Target, benzene 1,2-dioxygenase: MTIALETQVRVQNFIYAELRYLDDRDWDNWLSLFDEGVEFWVPAWDSEYETTTDPQSEMSLIFYSSRSGLEDRVFRIRTGLSAASTPLPRTCHIVSNIQITEASEGYGVTANWVSYAFRNGETTTFYGSYNYRILEDGSGFRIGAKKIIVMNDLIPTVLDIYNI

Starting minibinder: MKSLKEIAEEENLTEEQVKIIVSAGKKYVKYLKKTVTEDFSREFLAEQYLEHAFPGSPNFSKESKAELKAYILQ

Modelled complex:
């Protein structure tokens, strides 16, 4: 409510760019959006209504404590070292219900997402919510944290960065 | 096979931290065997855990990951 409309549009466009880079397989530009110290986290479900809450002491589906984890994942995709990513699926991410709040050093963002991935004649759908911490300095926005809740109960394959 | 204490010393962790890594890895493999409909081996899932799901995994040596995988699969 206190976020200026221009700032809302800028933050929304930043989030749209992240997902467009993913779908376009523009890995260099996608990686450039993340802060070196990013926390990238997909918690696991611990019960019907709660996910795990401490990635240092509890299970996660994906957890990287810096951008180096994302860089390693992209490297494996590019070099064909990931059998689960070969062939790489055609993906489409849709994001909606974006809510933006002020935070120290930038913005907190919540949203809902769905992705569609086509591979080997089959479509897989993933969906859930995002929680971002967006950092802003004189040069623009960077992702300081991205928490991804996957609401699917059953998952057809292991998750990778392009599904979420 | 190295002990968990030896792995901890090599990776600059406490033995308790390494025990948490192994315990979480066992839960991860069990969880994914139940949750993922594609039939992946337990060994593959242990490898996925060590590559994607625990803090500091990119920094662990290949040898330490192999030793931890063996503990996870027990």
């Amino acid at each position: 409510m206190t976020i200026a409309l221009e700032t809302q549009v800028r933050v929304q466009n930043f989030i749209y760019a992240e997902l467009r880079y993913l779908d376009d397989r523009d890995w260099d530009n996608w990686l450039s959006l993340f802060d070196e110290g990013v926390e990238f986290w997909v918690p696991a479900w611990d019960s019907e209504y709660e996910t795990t809450t401490d990635p240092q002491s509890e299970m996660s589906l994906i957890f990287y404590s810096s951008r180096s984890g994302l860089e390693d994942r992209v490297f494996r995709i590019r070099t064909g070292l990931s059998a689960a990513s070969t062939p790489l699926p055609r993906t489409c991410h849709i994001v909606s219900n974006i809510q933006i709040t002020e935070a120290s050093e930038g913005y907190g963002v919540t949203a809902n997402w769905v992705s569609y991935a086509f591979r080997n004649g089959e479509t897989t759908t993933f969906y859930g919510s995002y929680n971002y911490r967006i950092l802003e300095d004189g040069s623009g926005f960077r992702i300081g944290a991205k928490k991804i809740i996957v609401m699917n109960d059953l998952i057809p394959t292991v998750l990778d960065i392009y599904n979420i | 096979m190295k002990s968990l204490k030896e792995i901890a010393e090599e990776e600059n962790l406490t033995e308790e931290q390494v025990k948490i890594i192994v315990s979480a890895g066992k839960k991860y493999v069990k969880y994914l065997k139940k949750t993922v409909t594609e039939d992946f081996s337990r060994e593959f899932l242990a490898e996925q855990y060590l590559e994607h799901a625990f803090p500091g995994s990119p920094n662990f040596s290949k040898e330490s990951k192999a030793e931890l995988k063996a503990y996870i699969l027990q």

All structures and binding effects here are computed predictions, not experimental findings.

## Round 1

The starting design is the first incumbent. Its Glu51 forms a salt bridge with target Arg76 but lies near the target's like-charged Asp72. Any binding penalty from Glu51 to Asp?

Prediction: None, and no bonus either, so the incumbent stays. The shorter acid keeps the bridge and avoids Asp72, suggesting that repulsion costs little.

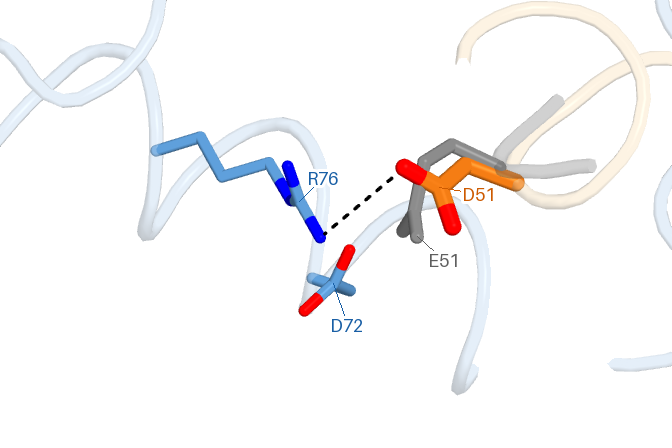
Glu51 to Asp near target Asp72 and Arg76, with the old side chain gray, the new one orange and target residues blue. The close-ups each come from a single predicted structure, whose polar contacts are dashed; some don't hold up in repeat predictions, and the text doesn't count them.

## Round 2

I need a binder at least as good as the incumbent, whose loop residue Pro55 rests against target Gln56 and Phe63. Does Pro55 to Ile clear that bar?

Prediction: Yes, it matches the incumbent without replacing it. Isoleucine keeps only the Gln56 contact, which apparently suffices here.

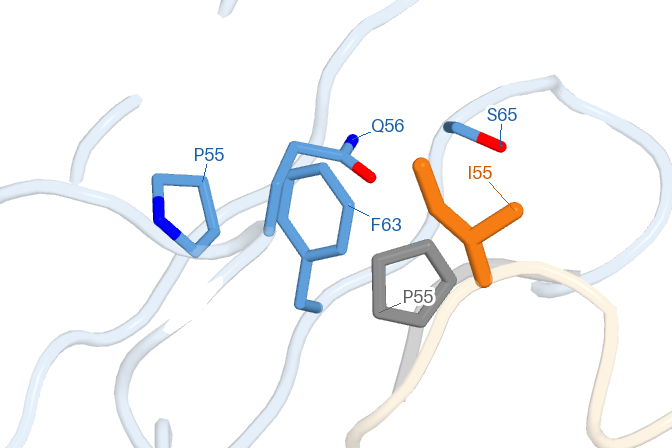
Pro55 to Ile near target Gln56 and Phe63.

## Round 3

Binder loop residue Ala53 grazes target residues Ser60 through Phe63. Does Ala53 to Lys gain or lose affinity?

Prediction: It loses affinity. No reliable bound structure emerges; a long, charged side chain may not fit this largely hydrophobic stretch.

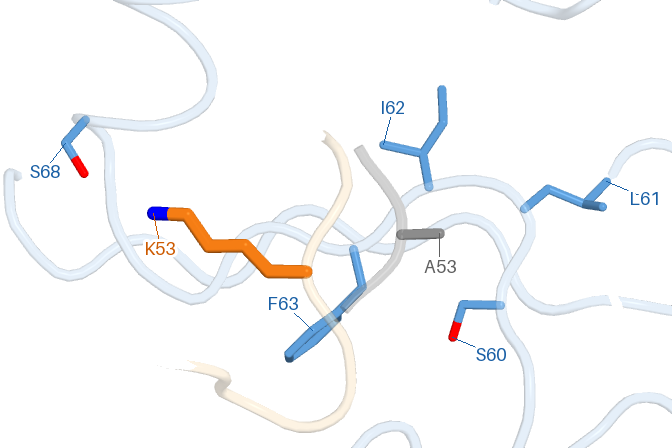
Ala53 to Lys, laid onto the incumbent's pose, near target Ser60 through Phe63.

## Round 4

Binder Ile20 touches target Ser57, and binder Pro55 meets target Gln56 and Phe63. Could you tell me whether Ile20 to Arg with Pro55 to Ile should keep, gain or lose binding?

Prediction: Likely to lose binding, and the binder's placement is uncertain. Since Pro55 to Ile alone is neutral, suspicion falls on the arginine or the combination.

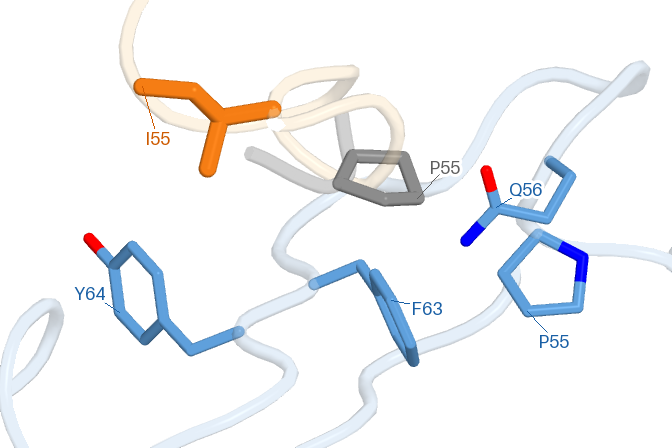
Pro55 to Ile near target Gln56, Phe63 and Tyr64.

## Round 5

Leu32, in the binder's second helix, only brushes target Leu61 and Val158. What does Leu32 to Phe do to affinity?

Prediction: Lowers it. Without a dependable model of the complex, crowding by the ring is only a guess.

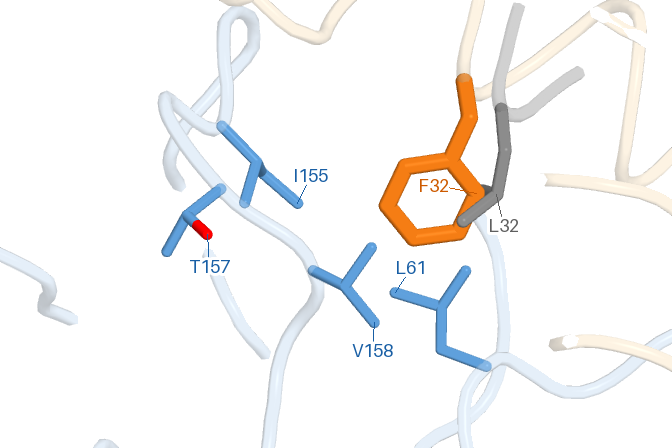
Leu32 to Phe near target Leu61 and Val158.

## Round 6

Any binding penalty from Pro55 to His, where the binder's proline lies against target Gln56 and Phe63?

Prediction: None, but no bonus, so proline stays. Histidine touches and hydrogen-bonds to Gln56, perhaps offsetting the lost Phe63 contact.

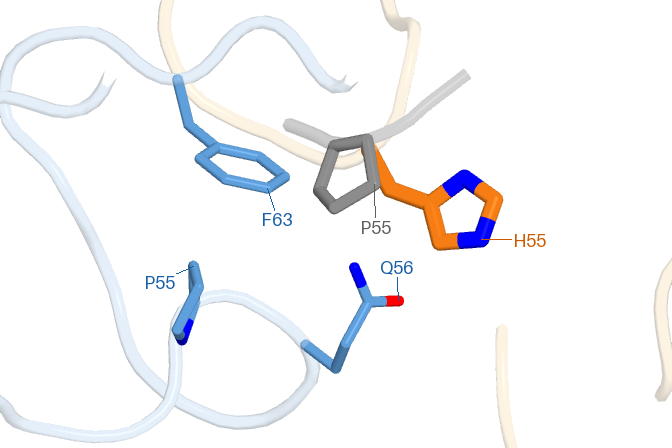
Pro55 to His near target Gln56 and Phe63.

## Round 7

Does Ala53 to Leu gain or lose affinity, given that the binder's alanine skims target Ser60 through Phe63?

Prediction: It loses affinity, with no trustworthy bound arrangement. Both lysine and leucine fare worse here, which points to size more than charge.

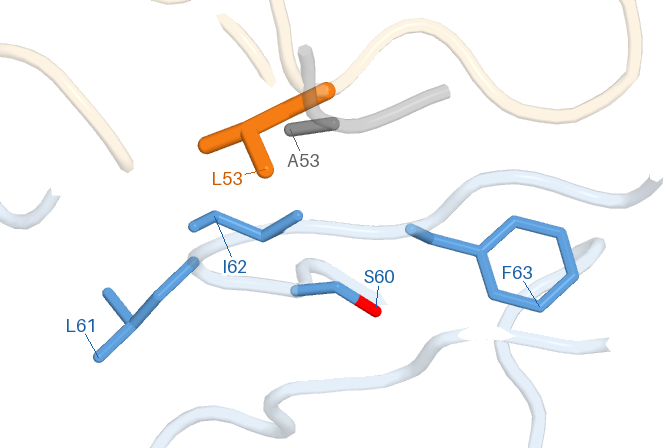
Ala53 to Leu near target Ser60 through Phe63.

## Round 8

Binder loop residue Glu38 hydrogen-bonds to target Thr157 and, backbone to backbone, to target Pro156. May I ask whether Glu38 to Pro should keep, gain or lose binding?

Prediction: Likely to lose binding. The new contacts are uncertain, but proline lacks an amide hydrogen and restricts the backbone, so it could disrupt this pairing.

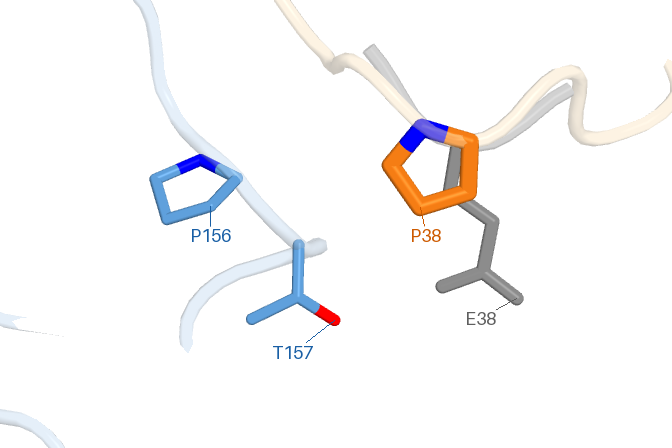
Glu38 to Pro near target Pro156 and Thr157.

## Round 9

Binder Val36 touches target Thr157. Binder His52 pairs backbones with target Phe63 and hydrogen-bonds to target Tyr64 and Arg73. What does Val36 to Thr with His52 to Asn do to affinity?

Prediction: Nothing meaningful, and neither is kept. Thr36 makes only faint contact, while Asn52 retains the Phe63 and Tyr64 bonds. The lost Arg73 contact seems dispensable, though the mutations could offset each other.

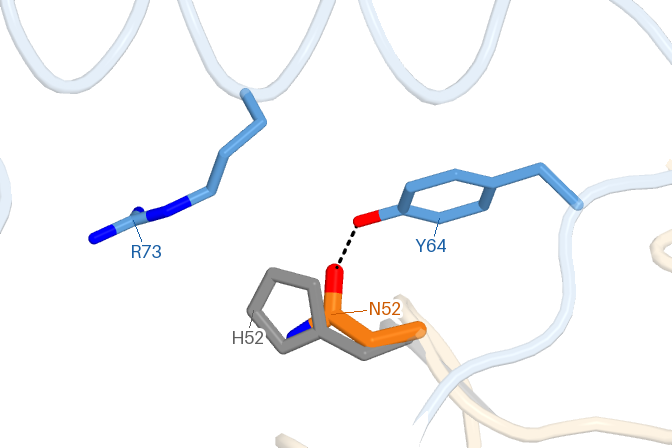
His52 to Asn near target Tyr64 and Arg73.

## Round 10

Binder loop residue Pro58 scarcely reaches target Ser68 and Gly69. Any binding penalty from Pro58 to Glu?

Prediction: None; it's a bonus, and this variant becomes the incumbent. Glutamate hydrogen-bonds to target Ser65 and Ser66, whose loop probably suits a carboxylate by offering several donors.

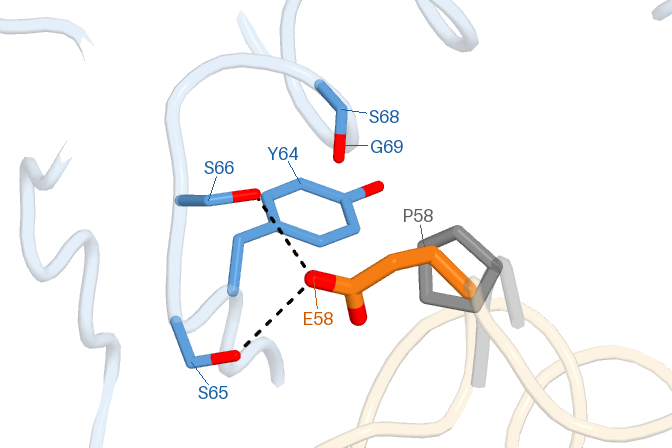
Pro58 to Glu near target Ser65, Ser66, Ser68 and Gly69.

## Round 11

I need at least the new incumbent's affinity. Does Gly56 to Leu, at a binder loop position just touching target Ser65, clear that bar?

Prediction: No, it falls short. Leucine merely grazes target Gln56. The contacts don't explain the loss, though the loop may need glycine's flexibility.

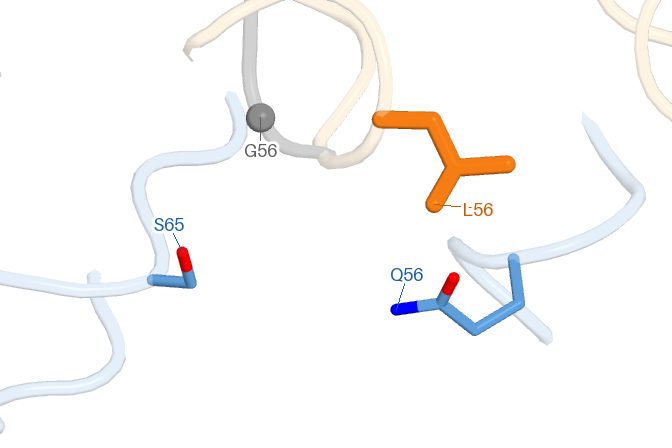
Gly56 to Leu near target Gln56 and Ser65.

## Round 12

Ala24, in the binder's second helix, lightly touches target Met59. Does Ala24 to Phe gain or lose affinity?

Prediction: It loses affinity. The ring lies against target Ser57, Glu58 and Met59, but binder Ile20 loses its Ser57 contact, so the added bulk may push the helix away.

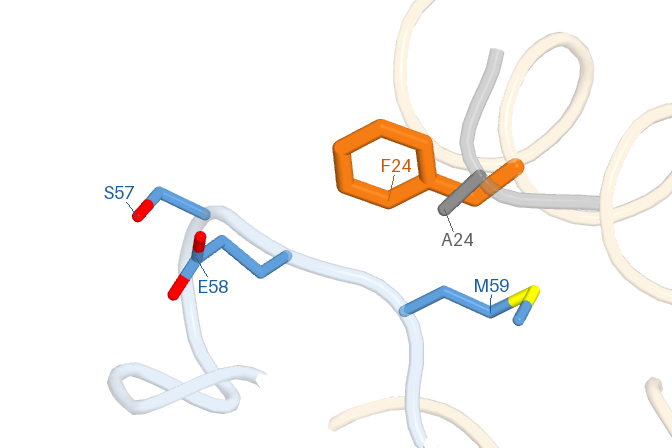
Ala24 to Phe near target Ser57, Glu58 and Met59.

## Round 13

Binder His52 pairs backbones with target Phe63, and both touches and hydrogen-bonds to target Tyr64 and Arg73. Could you say whether His52 to Gly should keep, gain or lose binding?

Prediction: Likely to gain binding, and glycine is carried forward. Only the backbone bond remains at this position, but binder Glu51 gains a backbone hydrogen bond to target Tyr64, and binder Glu58 settles against target Tyr64 and Gly69. Removing the ring may let the loop sit closer.

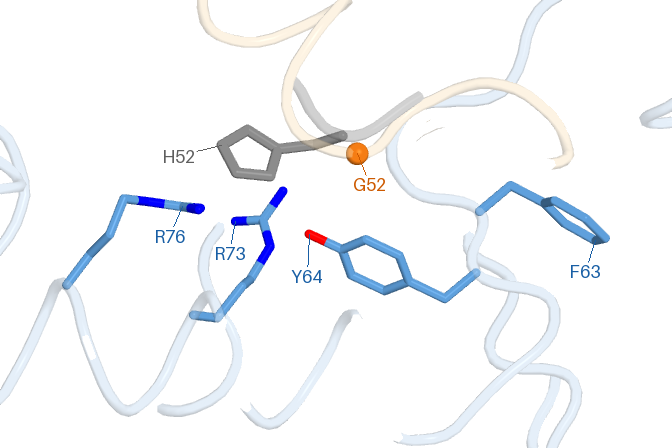
His52 to Gly near target Phe63, Tyr64 and Arg73.

## Round 14

Binder loop residue Phe54 makes only glancing contact with target Phe63. What does Phe54 to Ala do to affinity?

Prediction: Raises it, so alanine joins the incumbent. It touches Phe63 just as lightly, and some packing elsewhere is lost, leaving the gain unexplained by contacts.

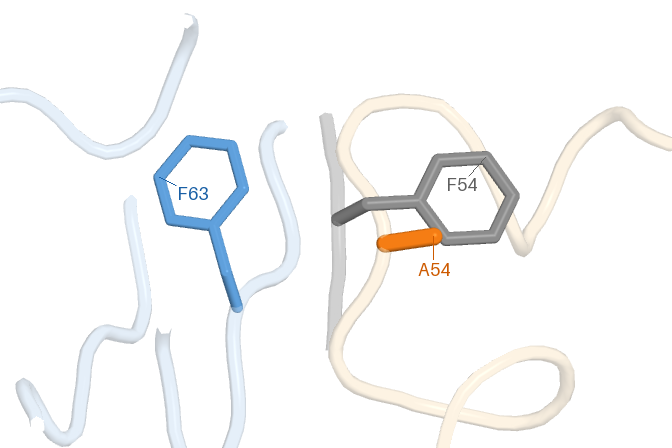
Phe54 to Ala near target Phe63.

## Round 15

Lys27, in the binder's second helix, brushes target Met59. Any binding penalty from Lys27 to Phe?

Prediction: Yes, a large one. The ring sits against Met59, normally a good partner for an aromatic group, so the contacts do not account for the drop.

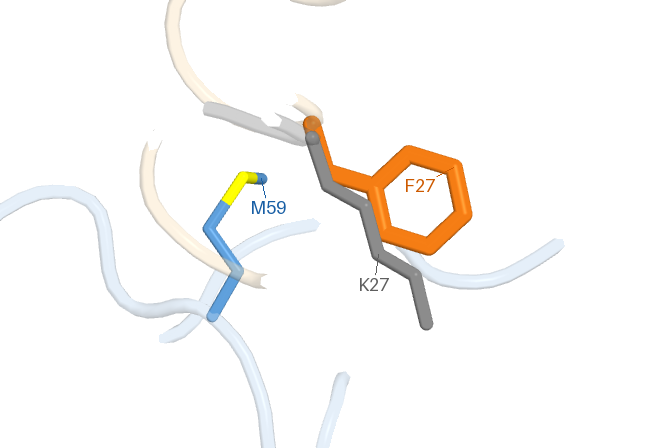
Lys27 to Phe near target Met59.

## Round 16

Binder Ala24 grazes target Met59, while binder Thr35 touches and pairs backbones with target Ile155. I need to match the incumbent at least: does Ala24 to Asn with Thr35 to Ile clear that bar?

Prediction: Yes, and surpasses it; both are kept. Asn24 hydrogen-bonds to the backbone of target Ser57 and meets target Glu58 and Met59. Ile35 retains threonine's contacts with a greasier side chain. Either mutation could supply the gain.

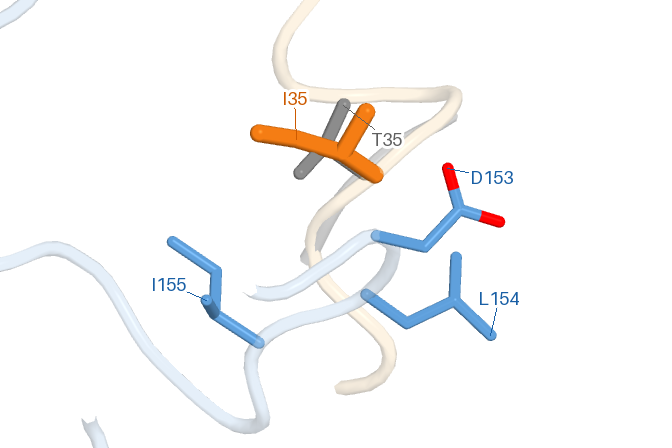
Thr35 to Ile near target Leu154 and Ile155.

## Round 17

Binder Tyr31 leans on target Met59 and Leu61. Binder Glu58 touches target Tyr64 and hydrogen-bonds to target Ser65 and Ser66. Does Tyr31 to Phe with Glu58 to Leu gain or lose affinity?

Prediction: It loses a great deal. Phe31 keeps tyrosine's contacts. Leu58 meets target Tyr64, Gly69 and Asp72 but forfeits the serine bonds, and binder Glu51 now lies near the like-charged Asp72. The lost bonds are a likely cause, though removing tyrosine's hydroxyl may contribute.

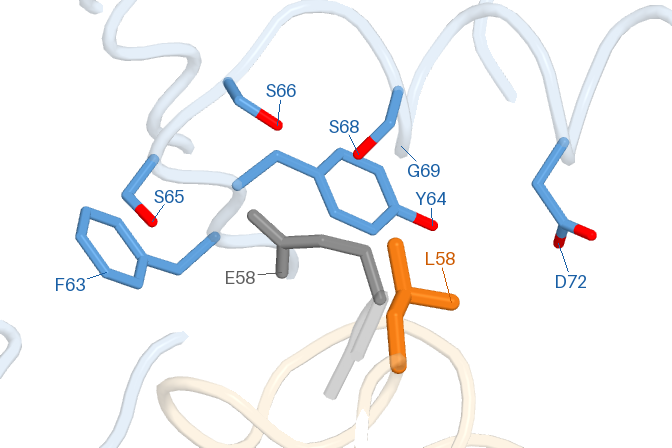
Glu58 to Leu near target Tyr64, Ser65, Ser66 and Asp72.

## Round 18

Binder Pro55 still rests on target Gln56 and Phe63. May I ask whether Pro55 to His should keep, gain or lose binding in the present incumbent?

Prediction: Likely to lose binding. Histidine touches Gln56 without the hydrogen bond of round 6, the Phe63 contact goes, and binder Glu58 loses a bond to target Ser66. The altered loop seems less tolerant of this once neutral mutation.

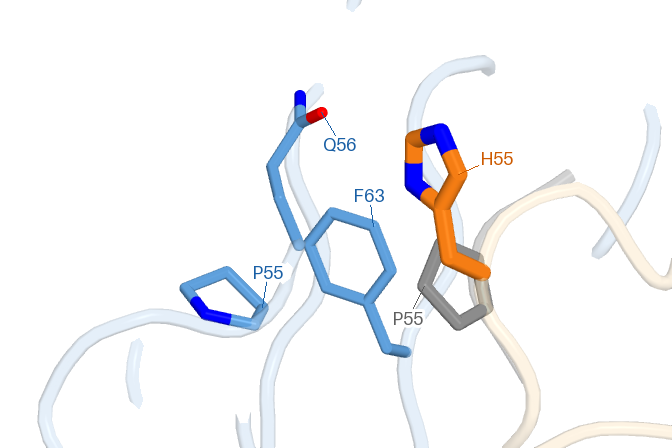
Pro55 to His near target Gln56 and Phe63.

## Round 19

Phe44, in the binder's third helix, contacts target Val158, while binder Glu58 touches target Tyr64 and bonds to target Ser65 and Ser66. What does Phe44 to Trp with Glu58 to Leu do to affinity?

Prediction: Lowers it. Trp44 still meets Val158, and Leu58 touches target Tyr64, Ser68 and Gly69. The serine bonds vanish, as does binder Glu51's salt bridge to target Arg76. Both Leu58 variants suffer, implicating leucine, although neither isolates it.

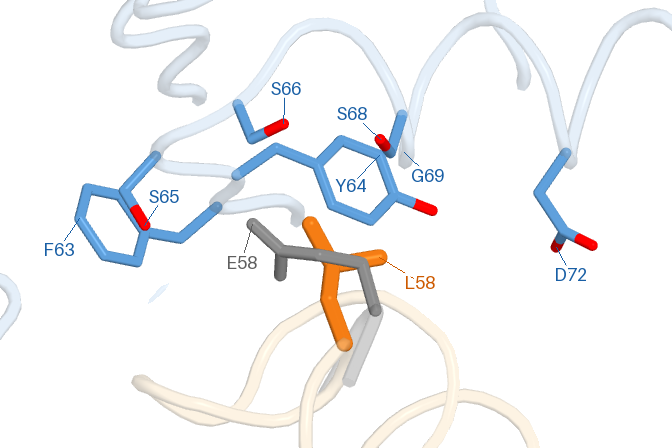
Glu58 to Leu near target Tyr64, Ser65, Ser66 and Ser68.

## What does this target want from a binder?

The best design, from round 16: MKSLKEIAEEENLTEEQVKIIVSNGKKYVKYLKKIVTEDFSREFLAEQYLEGAAPGSENFSKESKAELKAYILQ

It carries Ala24 to Asn, Thr35 to Ile, His52 to Gly, Phe54 to Ala and Pro58 to Glu. It is predicted to bind far better than the start, with a confidently modelled interface.

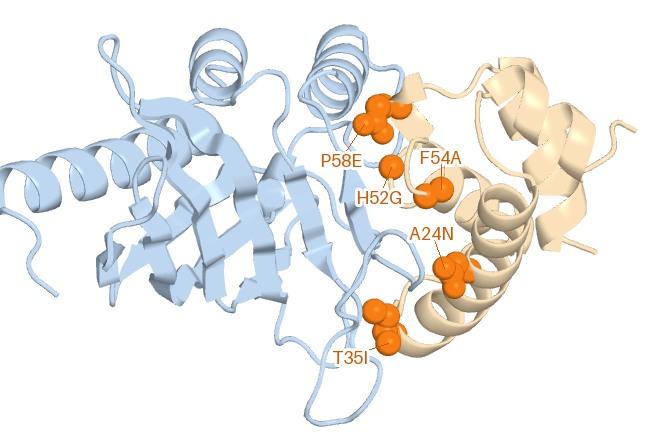
The final complex, with the target pale blue, the binder pale orange and side chains that differ from the start as orange spheres.

The predictions favor hydrophobic cover for two target patches: binder Tyr28 and Tyr31 on target Met59 and Leu61, and binder Ile35, Val36, Phe40 and Phe44 along target Ile155 through Val158. Backbone hydrogen bonds join binder positions 35, 37 and 38 to target Ile155 and Pro156, and binder position 52 to target Phe63.

Around the binder's loop, they favor an acid at 51 facing target Arg76, small residues at 52, 53, 54 and 56, proline at 55, and glutamate at 58 for target Ser65 and Ser66. Polar Asn24 is favored together with Ile35.

They argue against phenylalanine at binder positions 24, 27 and 32, proline at 38, bulk at 53 or 56, and probably leucine at 58. Added packing alone does not ensure better predicted binding.